# Editing a minibinder against a bacterial MaoC-like protein

On this bacterial MaoC-like domain-containing protein, a largely hydrophobic helical surface lies beside a beta strand, with a cluster of charged side chains nearby. A 75-residue minibinder covers this patch. Every structure here is a computed model of the two proteins together, and every binding outcome is a prediction drawn from such models, not a measurement.

Target sequence: MYWEEWDIGAEFESPARTVTEADIVAFAGLSGDYNPLHINEEHCKKTIFGSRIAHGPLVYAIAAGLLFQLHLYDDTLIAFLGFENLKFTKPVKPGDTIHARIKVLEKRETSNADRGVMKRQLQVLNQRGEVVQEGIQAFLLKRKPA

Starting binder: GDYQLFPVADEENPDDIEAFPVPRSMYPFALMFYFMLASNNGKLNDPEANGGKTRREVMQEAFDRLAEFDRRRRQ

Predicted structure:
């Protein structure tokens, strides 16, 4: 979708995916984040979580991957501009199923007429409909050819 | 080659695009590392939040780890 095609207030939902222990172990190895909260079940039994939990960044990456399956900007993405107001609002445990929901918040022109900024709200939801992660994603997108 | 570019910019300077080569097989993990970098104690575009390192340095170090991980799993 070109920048002009992202209507403010439009909503999209991703497919769902179950988060597994294998995902957490792989991300720990990749990131080097071996905090006991992610890898030590006996430790986690003594915490308010009661079990291991996924890394916040892992949940975001899975959600981003699920959103890529919608193919909304495959040929129109110029750059990732980051995100803001990121919150981890509930833990994600092995066996939880998550999906992402987005809502277009704003669009902004730049000094270059061939591109524009788009911002969208991200929400990651679990199988109980609870928001587990949220924030605002920003993208630089191609505009329609003249 | 087998590399794909991962392009990023600062919203305040959106035309200042930096692109980082990532092995194509590791591109989904590049998204995970980008998220980590952006959530780590400050903004990716602020050297003071990154111990004096620029966005380029932080991103390149992270993506070098992806390339190293890719090499190790192929051995």
């Amino acid at each position: 979708m070109y920048w002009e095609e992202w209507d403010i207030g439009a909503e999209f939902e991703s497919p769902a995916r179950t988060v597994t222990e294998a995902d957490i172990v792989a991300f720990a190895g990749l990131s080097g984040d071996y905090n006991p909260l992610h890898i030590n079940e006996e430790h986690c039994k003594k915490t308010i979580f009661g079990s291991r939990i996924a890394h916040g960044p892992l949940v975001y990456a899975i959600a981003a991957g699920l959103l890529f399956q919608l193919h909304l900007y495959d040929d129109t993405l110029i750059a990732f501009l980051g995100f803001e107001n990121l919150k981890f609002t509930k833990p994600v445990k092995p066996g939880d199923t998550i999906h992402a929901r987005i809502k277009v918040l704003e669009k902004r022109e730049t000094s270059n007429a061939d591109r524009g900024v788009m911002k969208r709200q991200l929400q990651v939801l679990n199988q109980r409909g609870e928001v587990v992660q949220e924030g605002i994603q920003a993208f630089l997108l191609k505009r329609k050819p003249a | 080659g087998d590399y794909q570019l991962f392009p990023v910019a600062d919203e305040e300077n959106p035309d200042d695009i930096e692109a980082f080569p990532v092995p194509r097989s590791m591109y989904p993990f590049a998204l995970m590392f980008y998220f980590m970098l952006a959530s780590n104690n400050g903004k990716l575009n602020d050297p003071e939040a990154n111990g004096g390192k620029t966005r380029r340095e932080v991103m390149q170090e992270a993506f070098d780890r992806l390339a190293e991980f890719d090499r190790r799993r192929r051995q």

At the outset, binder Pro7 and Ala9 form backbone hydrogen bonds with target Phe80. A binder loop reaches the charged cluster, and the first helix lies across the hydrophobic surface. Each mutant is made from, and compared with, the best design so far, called the parent.

## p.Phe35Ala

What happens when p.Phe35Ala removes a ring from the binder's first helix? The mutant is predicted to bind better and becomes the parent. Alanine still touches target Tyr60 and Phe83, while binder Pro7 gains contact with target Leu77 and packs against Phe80. The smaller side chain may let the binder settle more closely.

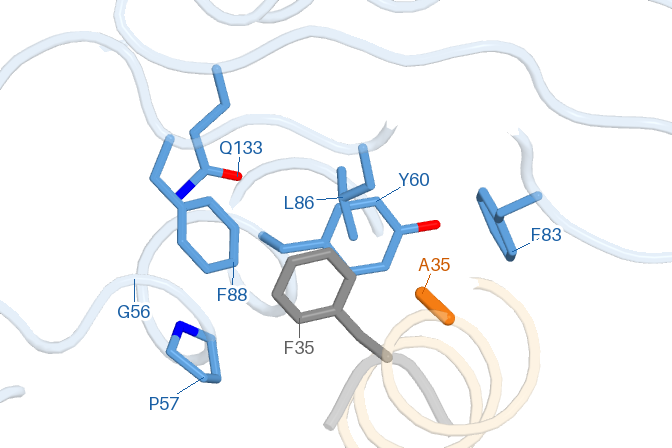
The p.Phe35Ala edit, with the old side chain in gray, the new one in orange and target residues, including Tyr60 and Phe83, in blue. The close-ups each come from a single predicted structure, whose polar contacts are dashed; a bond that most other predictions lack is treated as absent in the text.

## p.Ser39Leu/p.Phe69Tyr

How does p.Ser39Leu/p.Phe69Tyr, with an edit in each helix, fare? The modelled interaction gets far weaker, so the parent stays. Binder Ser39 only grazes target Phe83 and Leu86, and binder Phe69 rests on target Leu30. The mutant cannot be placed reliably, and either leucine's bulk or tyrosine's hydroxyl could be responsible.

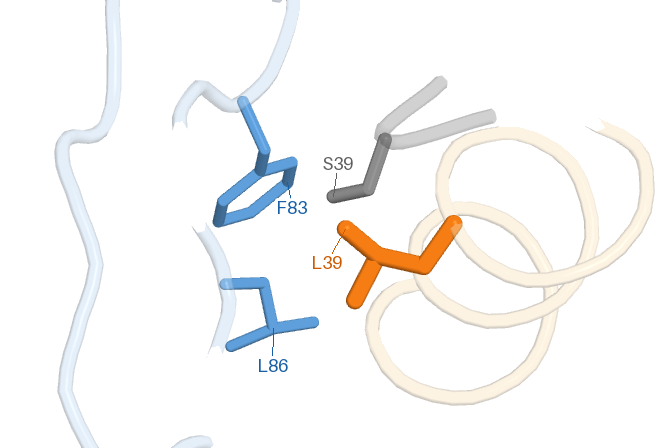
The p.Ser39Leu edit, overlaid on the parent's pose beside target Phe83 and Leu86.

## p.Phe29Pro

What does p.Phe29Pro do in the first helix? It is expected to reduce affinity sharply and is dropped. The parent's ring packs against target Phe27, Leu30 and Ala61, whereas the mutant has no dependable pose. Proline probably gives up that hydrophobic coverage and may also distort the helix.

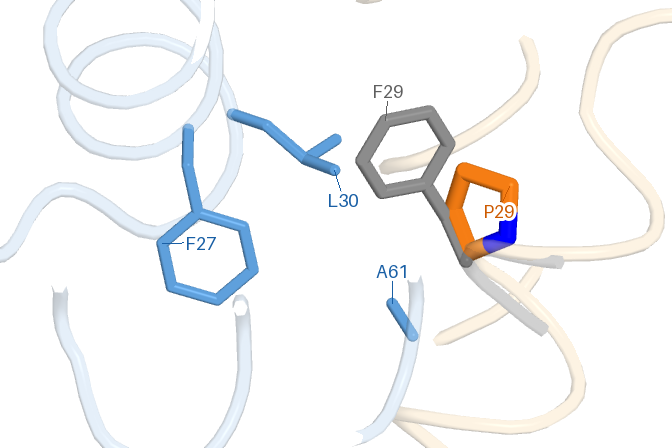
The p.Phe29Pro edit with target Phe27, Leu30 and Ala61.

## p.Pro7Tyr

How does the binder's first strand respond to p.Pro7Tyr? By the model, binding becomes much less likely, and proline stays. Binder Pro7 nestles against target Leu77 through Phe80 and hydrogen-bonds to the Phe80 backbone. With tyrosine, the binder's placement is uncertain, perhaps because a broad, rigid ring fits this spot poorly.

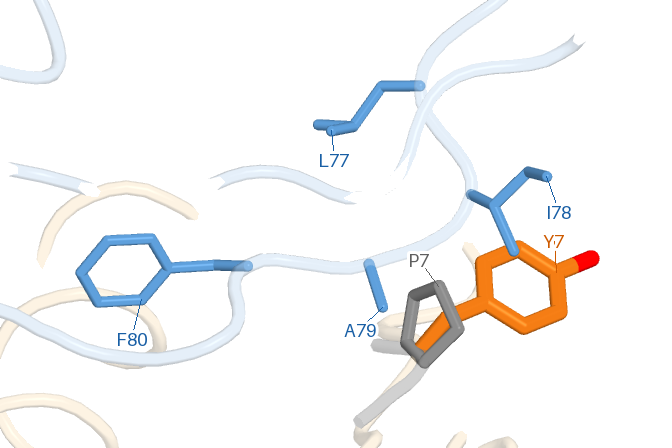
The p.Pro7Tyr edit beside target Leu77, Ile78, Ala79 and Phe80.

## p.Pro7Arg/p.Glu11Ala

What follows from p.Pro7Arg/p.Glu11Ala, spanning strand and loop? This mutant is predicted to bind worse and is set aside. Arginine keeps the backbone bond to target Phe80 but loses packing against it and Leu77. Alanine gives up glutamate's salt bridges to target Arg108 and Lys119, making a backbone hydrogen bond to Arg108 instead. The binder also shifts, moving its Pro14 from target Leu140 to Leu81, Thr110 and Val117. Either edit could contribute.

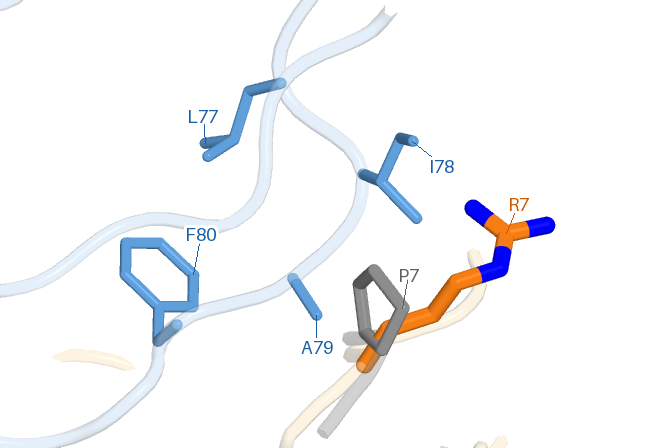
The p.Pro7Arg edit alongside target Leu77 through Phe80.

## p.Pro28Ile/p.Ala38Pro

What if p.Pro28Ile/p.Ala38Pro removes one proline from the first helix and adds another? Predicted binding falls steeply, and neither edit is kept. In the parent, Pro28 meets target Gly65 and Ala38 meets target Gly82. No trustworthy arrangement emerges for the mutant. Isoleucine may crowd a close approach, or the new proline may break the helix's hydrogen bonding.

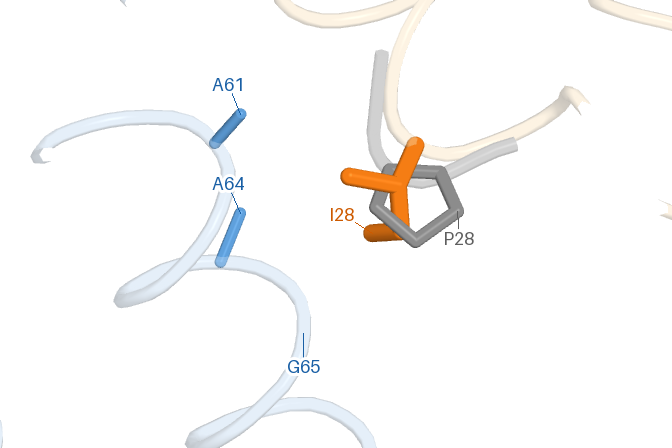
The p.Pro28Ile edit near target Ala61, Ala64 and Gly65.

## p.Ala9Phe/p.Asp15Trp

How do the aromatic side chains of p.Ala9Phe/p.Asp15Trp suit the binder's loop? The mutant is predicted to bind far worse, leaving the parent in place. Binder Ala9 bonds to the backbone of target Phe80, and binder Asp15 pairs with target Arg115. The new contacts are uncertain, but tryptophan cannot form that salt bridge, and either ring might crowd the loop.

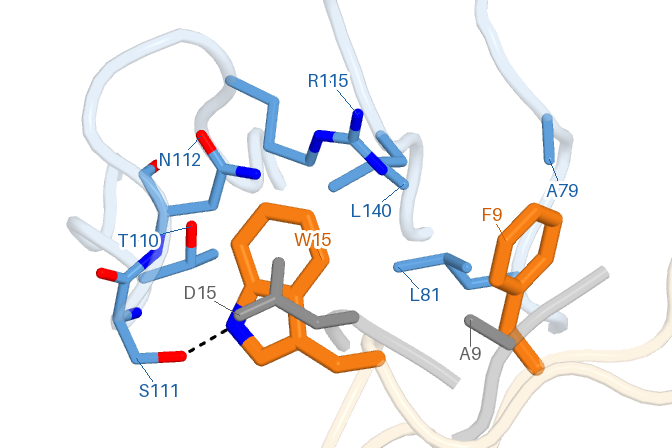
The p.Ala9Phe/p.Asp15Trp edits among target residues including Ala79, Leu81 and Arg115.

## p.Pro14Tyr/p.Leu31Ile

Where does p.Pro14Tyr/p.Leu31Ile lead? It yields a much weaker modelled interaction and is discarded. The parent's loop residue Pro14 touches target Leu140, while its helical Leu31 packs against target Ala64 and Phe80. With no reliable mutant structure, altered loop shape and isoleucine's branching near the helix backbone are both plausible causes.

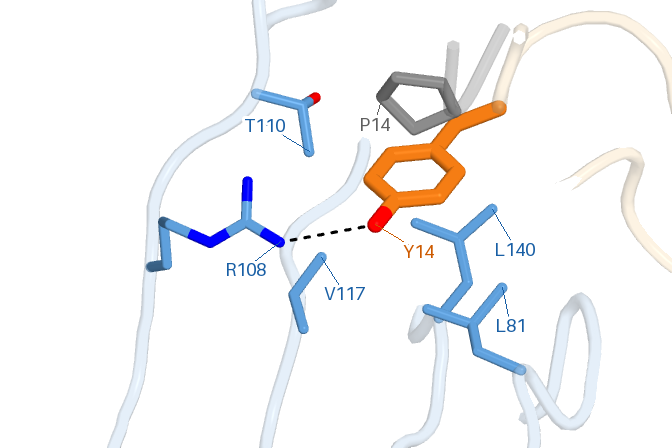
The p.Pro14Tyr edit with target residues including Leu81, Val117 and Leu140.

## p.Phe6His/p.Glu11Asp

What comes of p.Phe6His/p.Glu11Asp, which preserves a ring and a negative charge? The pair is expected to reduce affinity greatly and is not retained. Binder Phe6 lies against target Phe80, and binder Glu11 reaches target Arg108 and Lys119. The mutant's position is unresolved. Histidine is more polar and aspartate shorter, so packing, charge pairing or both may suffer.

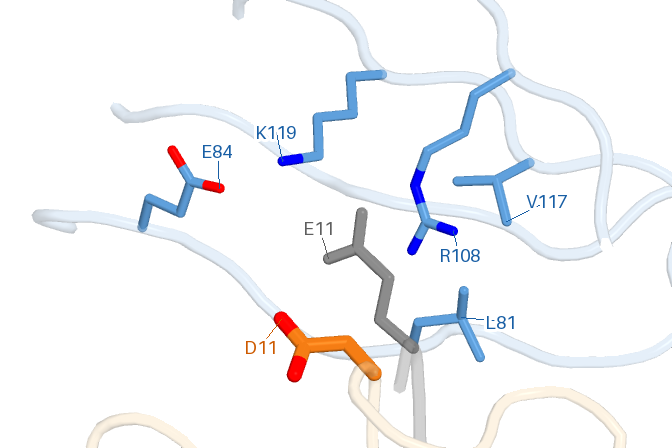
The p.Glu11Asp edit near target Leu81, Glu84, Arg108 and Lys119.

## p.Asp10Trp

Does the loop edit p.Asp10Trp make a difference? The model finds the mutant far less likely to bind, so aspartate remains. Binder Asp10 merely brushes target Leu81, and the tryptophan version has no convincing pose. So slight a contact does not explain the loss.

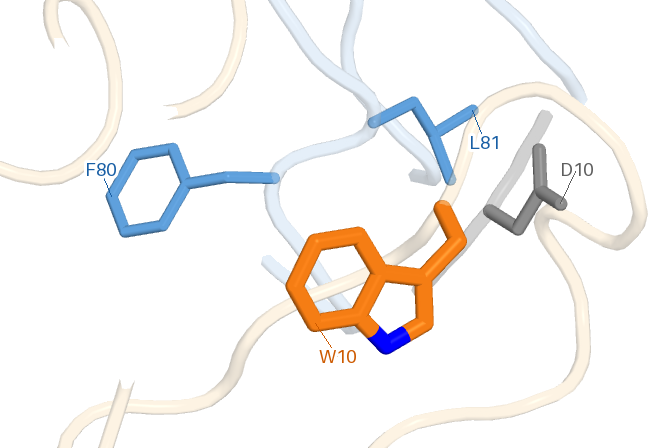
The p.Asp10Trp edit, superimposed on the parent's pose near target Phe80 and Leu81.

## p.Glu11Lys

What does reversing a loop charge with p.Glu11Lys do? Predicted affinity drops a long way, and the parent stands. Binder Glu11 packs against target Leu81 and forms salt bridges with Arg108 and Lys119, though it also sits near the target's negative Glu84. The mutant cannot be positioned with confidence. Repulsion from the positive residues probably outweighs any attraction to Glu84.

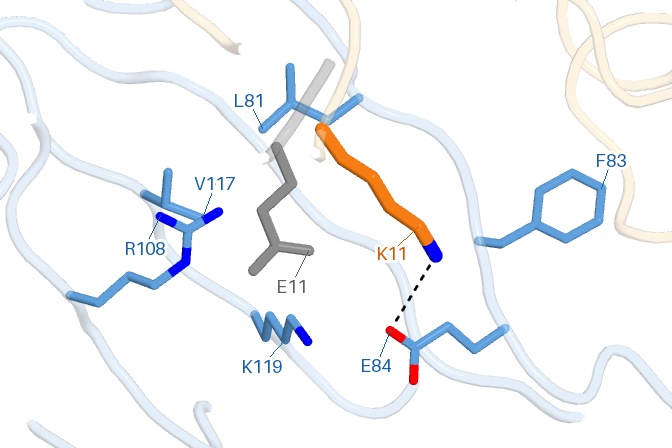
The p.Glu11Lys edit amid target residues including Glu84, Arg108 and Lys119.

## p.Pro28Leu/p.Phe69Leu

How does a leucine in each helix, p.Pro28Leu/p.Phe69Leu, work out? The modelled interaction weakens severely, and both edits are dropped. The parent sets Pro28 against target Gly65 and Phe69 against target Leu30, but the mutant's contacts cannot be read reliably. Leucine might be too large at the first site or cover too little at the second.

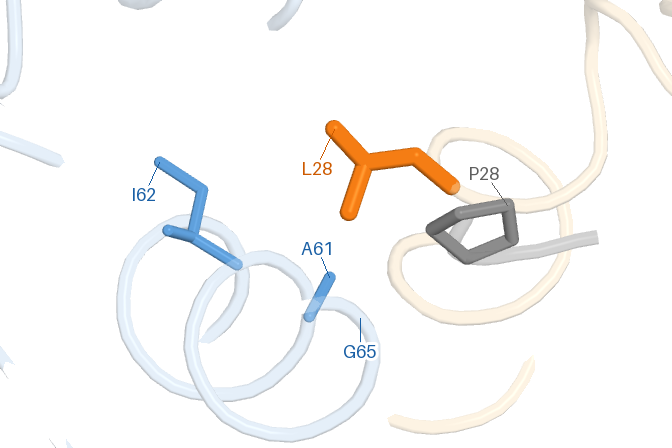
The p.Pro28Leu edit beside target Ala61, Ile62 and Gly65.

## p.Ala38Ser

What is the effect of p.Ala38Ser, which adds a hydroxyl to the first helix? It is expected to enhance affinity and is carried forward. Where alanine simply touches target Gly82, serine hydrogen-bonds to the backbone of target Phe83. Binder Tyr27 also picks up contact with target Phe68. A small polar group seems well matched to this accessible strand backbone.

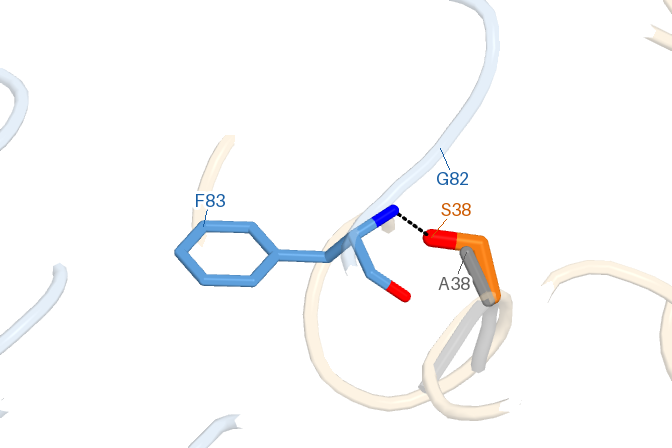
The p.Ala38Ser edit next to target Gly82 and Phe83.

## p.Phe33Ala/p.Asn41Gly

What happens when p.Phe33Ala/p.Asn41Gly trims the first helix and the loop after it? The mutant is predicted to bind better and takes over as parent. Neither position contacts the target consistently, before or after, although binder Met26 now meets target Leu30. The benefit may be indirect, and it cannot be assigned to either edit.

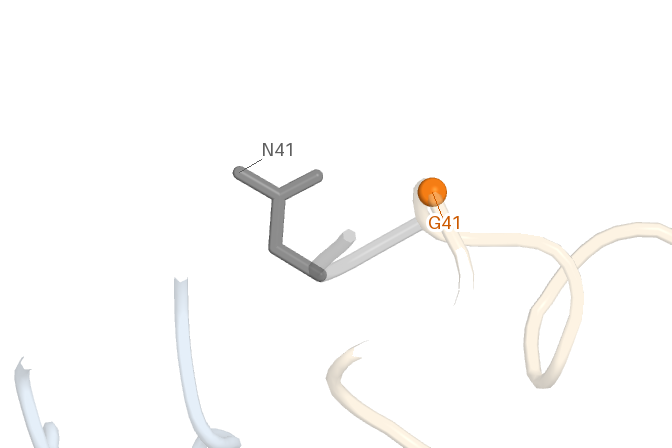
The p.Asn41Gly edit, with the old binder laid onto the new pose and no target residue close enough to draw.

## p.Ser38Val/p.Phe69Trp

How do the helices take p.Ser38Val/p.Phe69Trp? Binding is much less likely, by the model, so the parent is retained. Binder Ser38 touches target Gly82 and bonds to the Phe83 backbone, while binder Phe69 covers target Leu30. The mutant's pose is in doubt. Valine lacks serine's hydroxyl and tryptophan may be too bulky, but their effects cannot be separated.

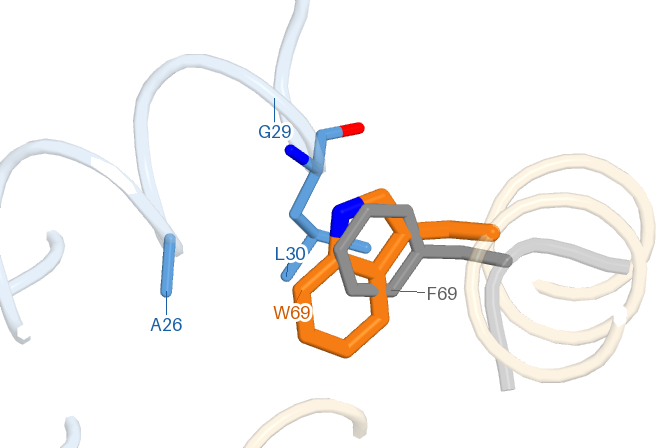
The p.Phe69Trp edit near target Ala26, Gly29 and Leu30.

## p.Pro21Tyr

What does p.Pro21Tyr change in the binder's second strand? Predicted binding is about the same, and the edit is not adopted. Neither proline nor tyrosine makes lasting contact with the target, which may explain the indifference.

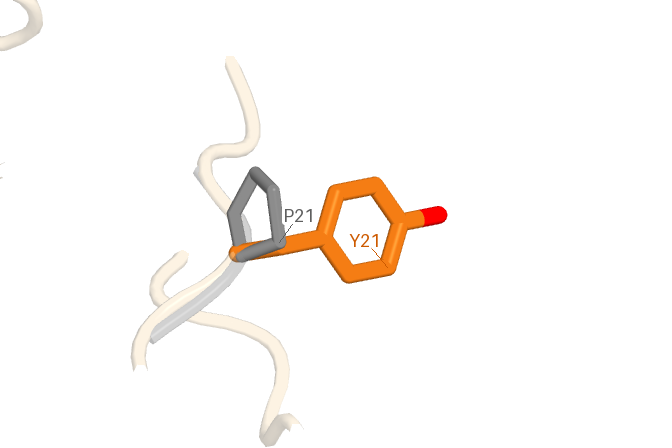
The p.Pro21Tyr edit, with no target residue near enough to show.

## p.Phe33Ala/p.Phe35Ala/p.Ala38Ser/p.Asn41Gly

The best design overall carries these four edits. It is predicted to bind far better than the starting binder, and its interface is modelled with confidence.

Final binder: GDYQLFPVADEENPDDIEAFPVPRSMYPFALMAYAMLSSNGGKLNDPEANGGKTRREVMQEAFDRLAEFDRRRRQ

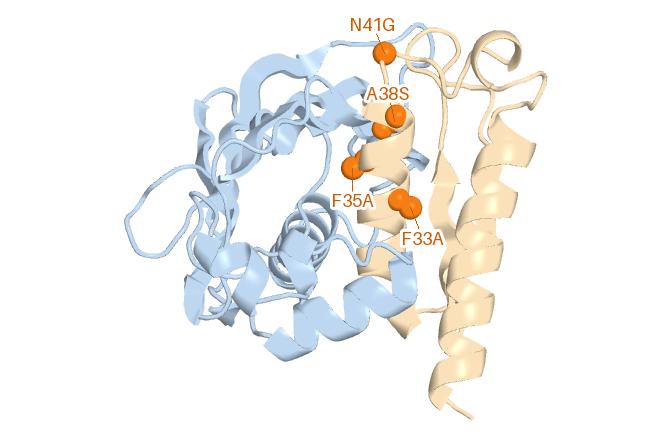
The final complex, with the target in pale blue, the binder in pale orange and side chains that differ from the start as orange spheres.

## What this target wants from a binder

The predictions favor hydrogen bonds to the backbone of the target strand from Phe80 to Phe83, supplied by binder Pro7, Ala9, Tyr34, Ser38 and Ser39. Compact side chains do well along this strand: proline over tyrosine at binder position 7, alanine over phenylalanine at 35, and serine's small hydroxyl at 38.

They also favor hydrophobic cover for the target's helices. Binder Phe29 spans target Phe27, Leu30 and Ala61, supported by binder Leu31, Met32, Met36 and Phe69. The loop appears to need acidic residues, most clearly Glu11 facing target Arg108 and Lys119, with weaker evidence for Asp15 facing target Arg115.

By the model, the binder edits to avoid are lysine at 11, proline at 29, tyrosine at 7 and tryptophan at 10. Replacing binder Pro28 or Phe69 also looks risky, though those positions change only in paired edits.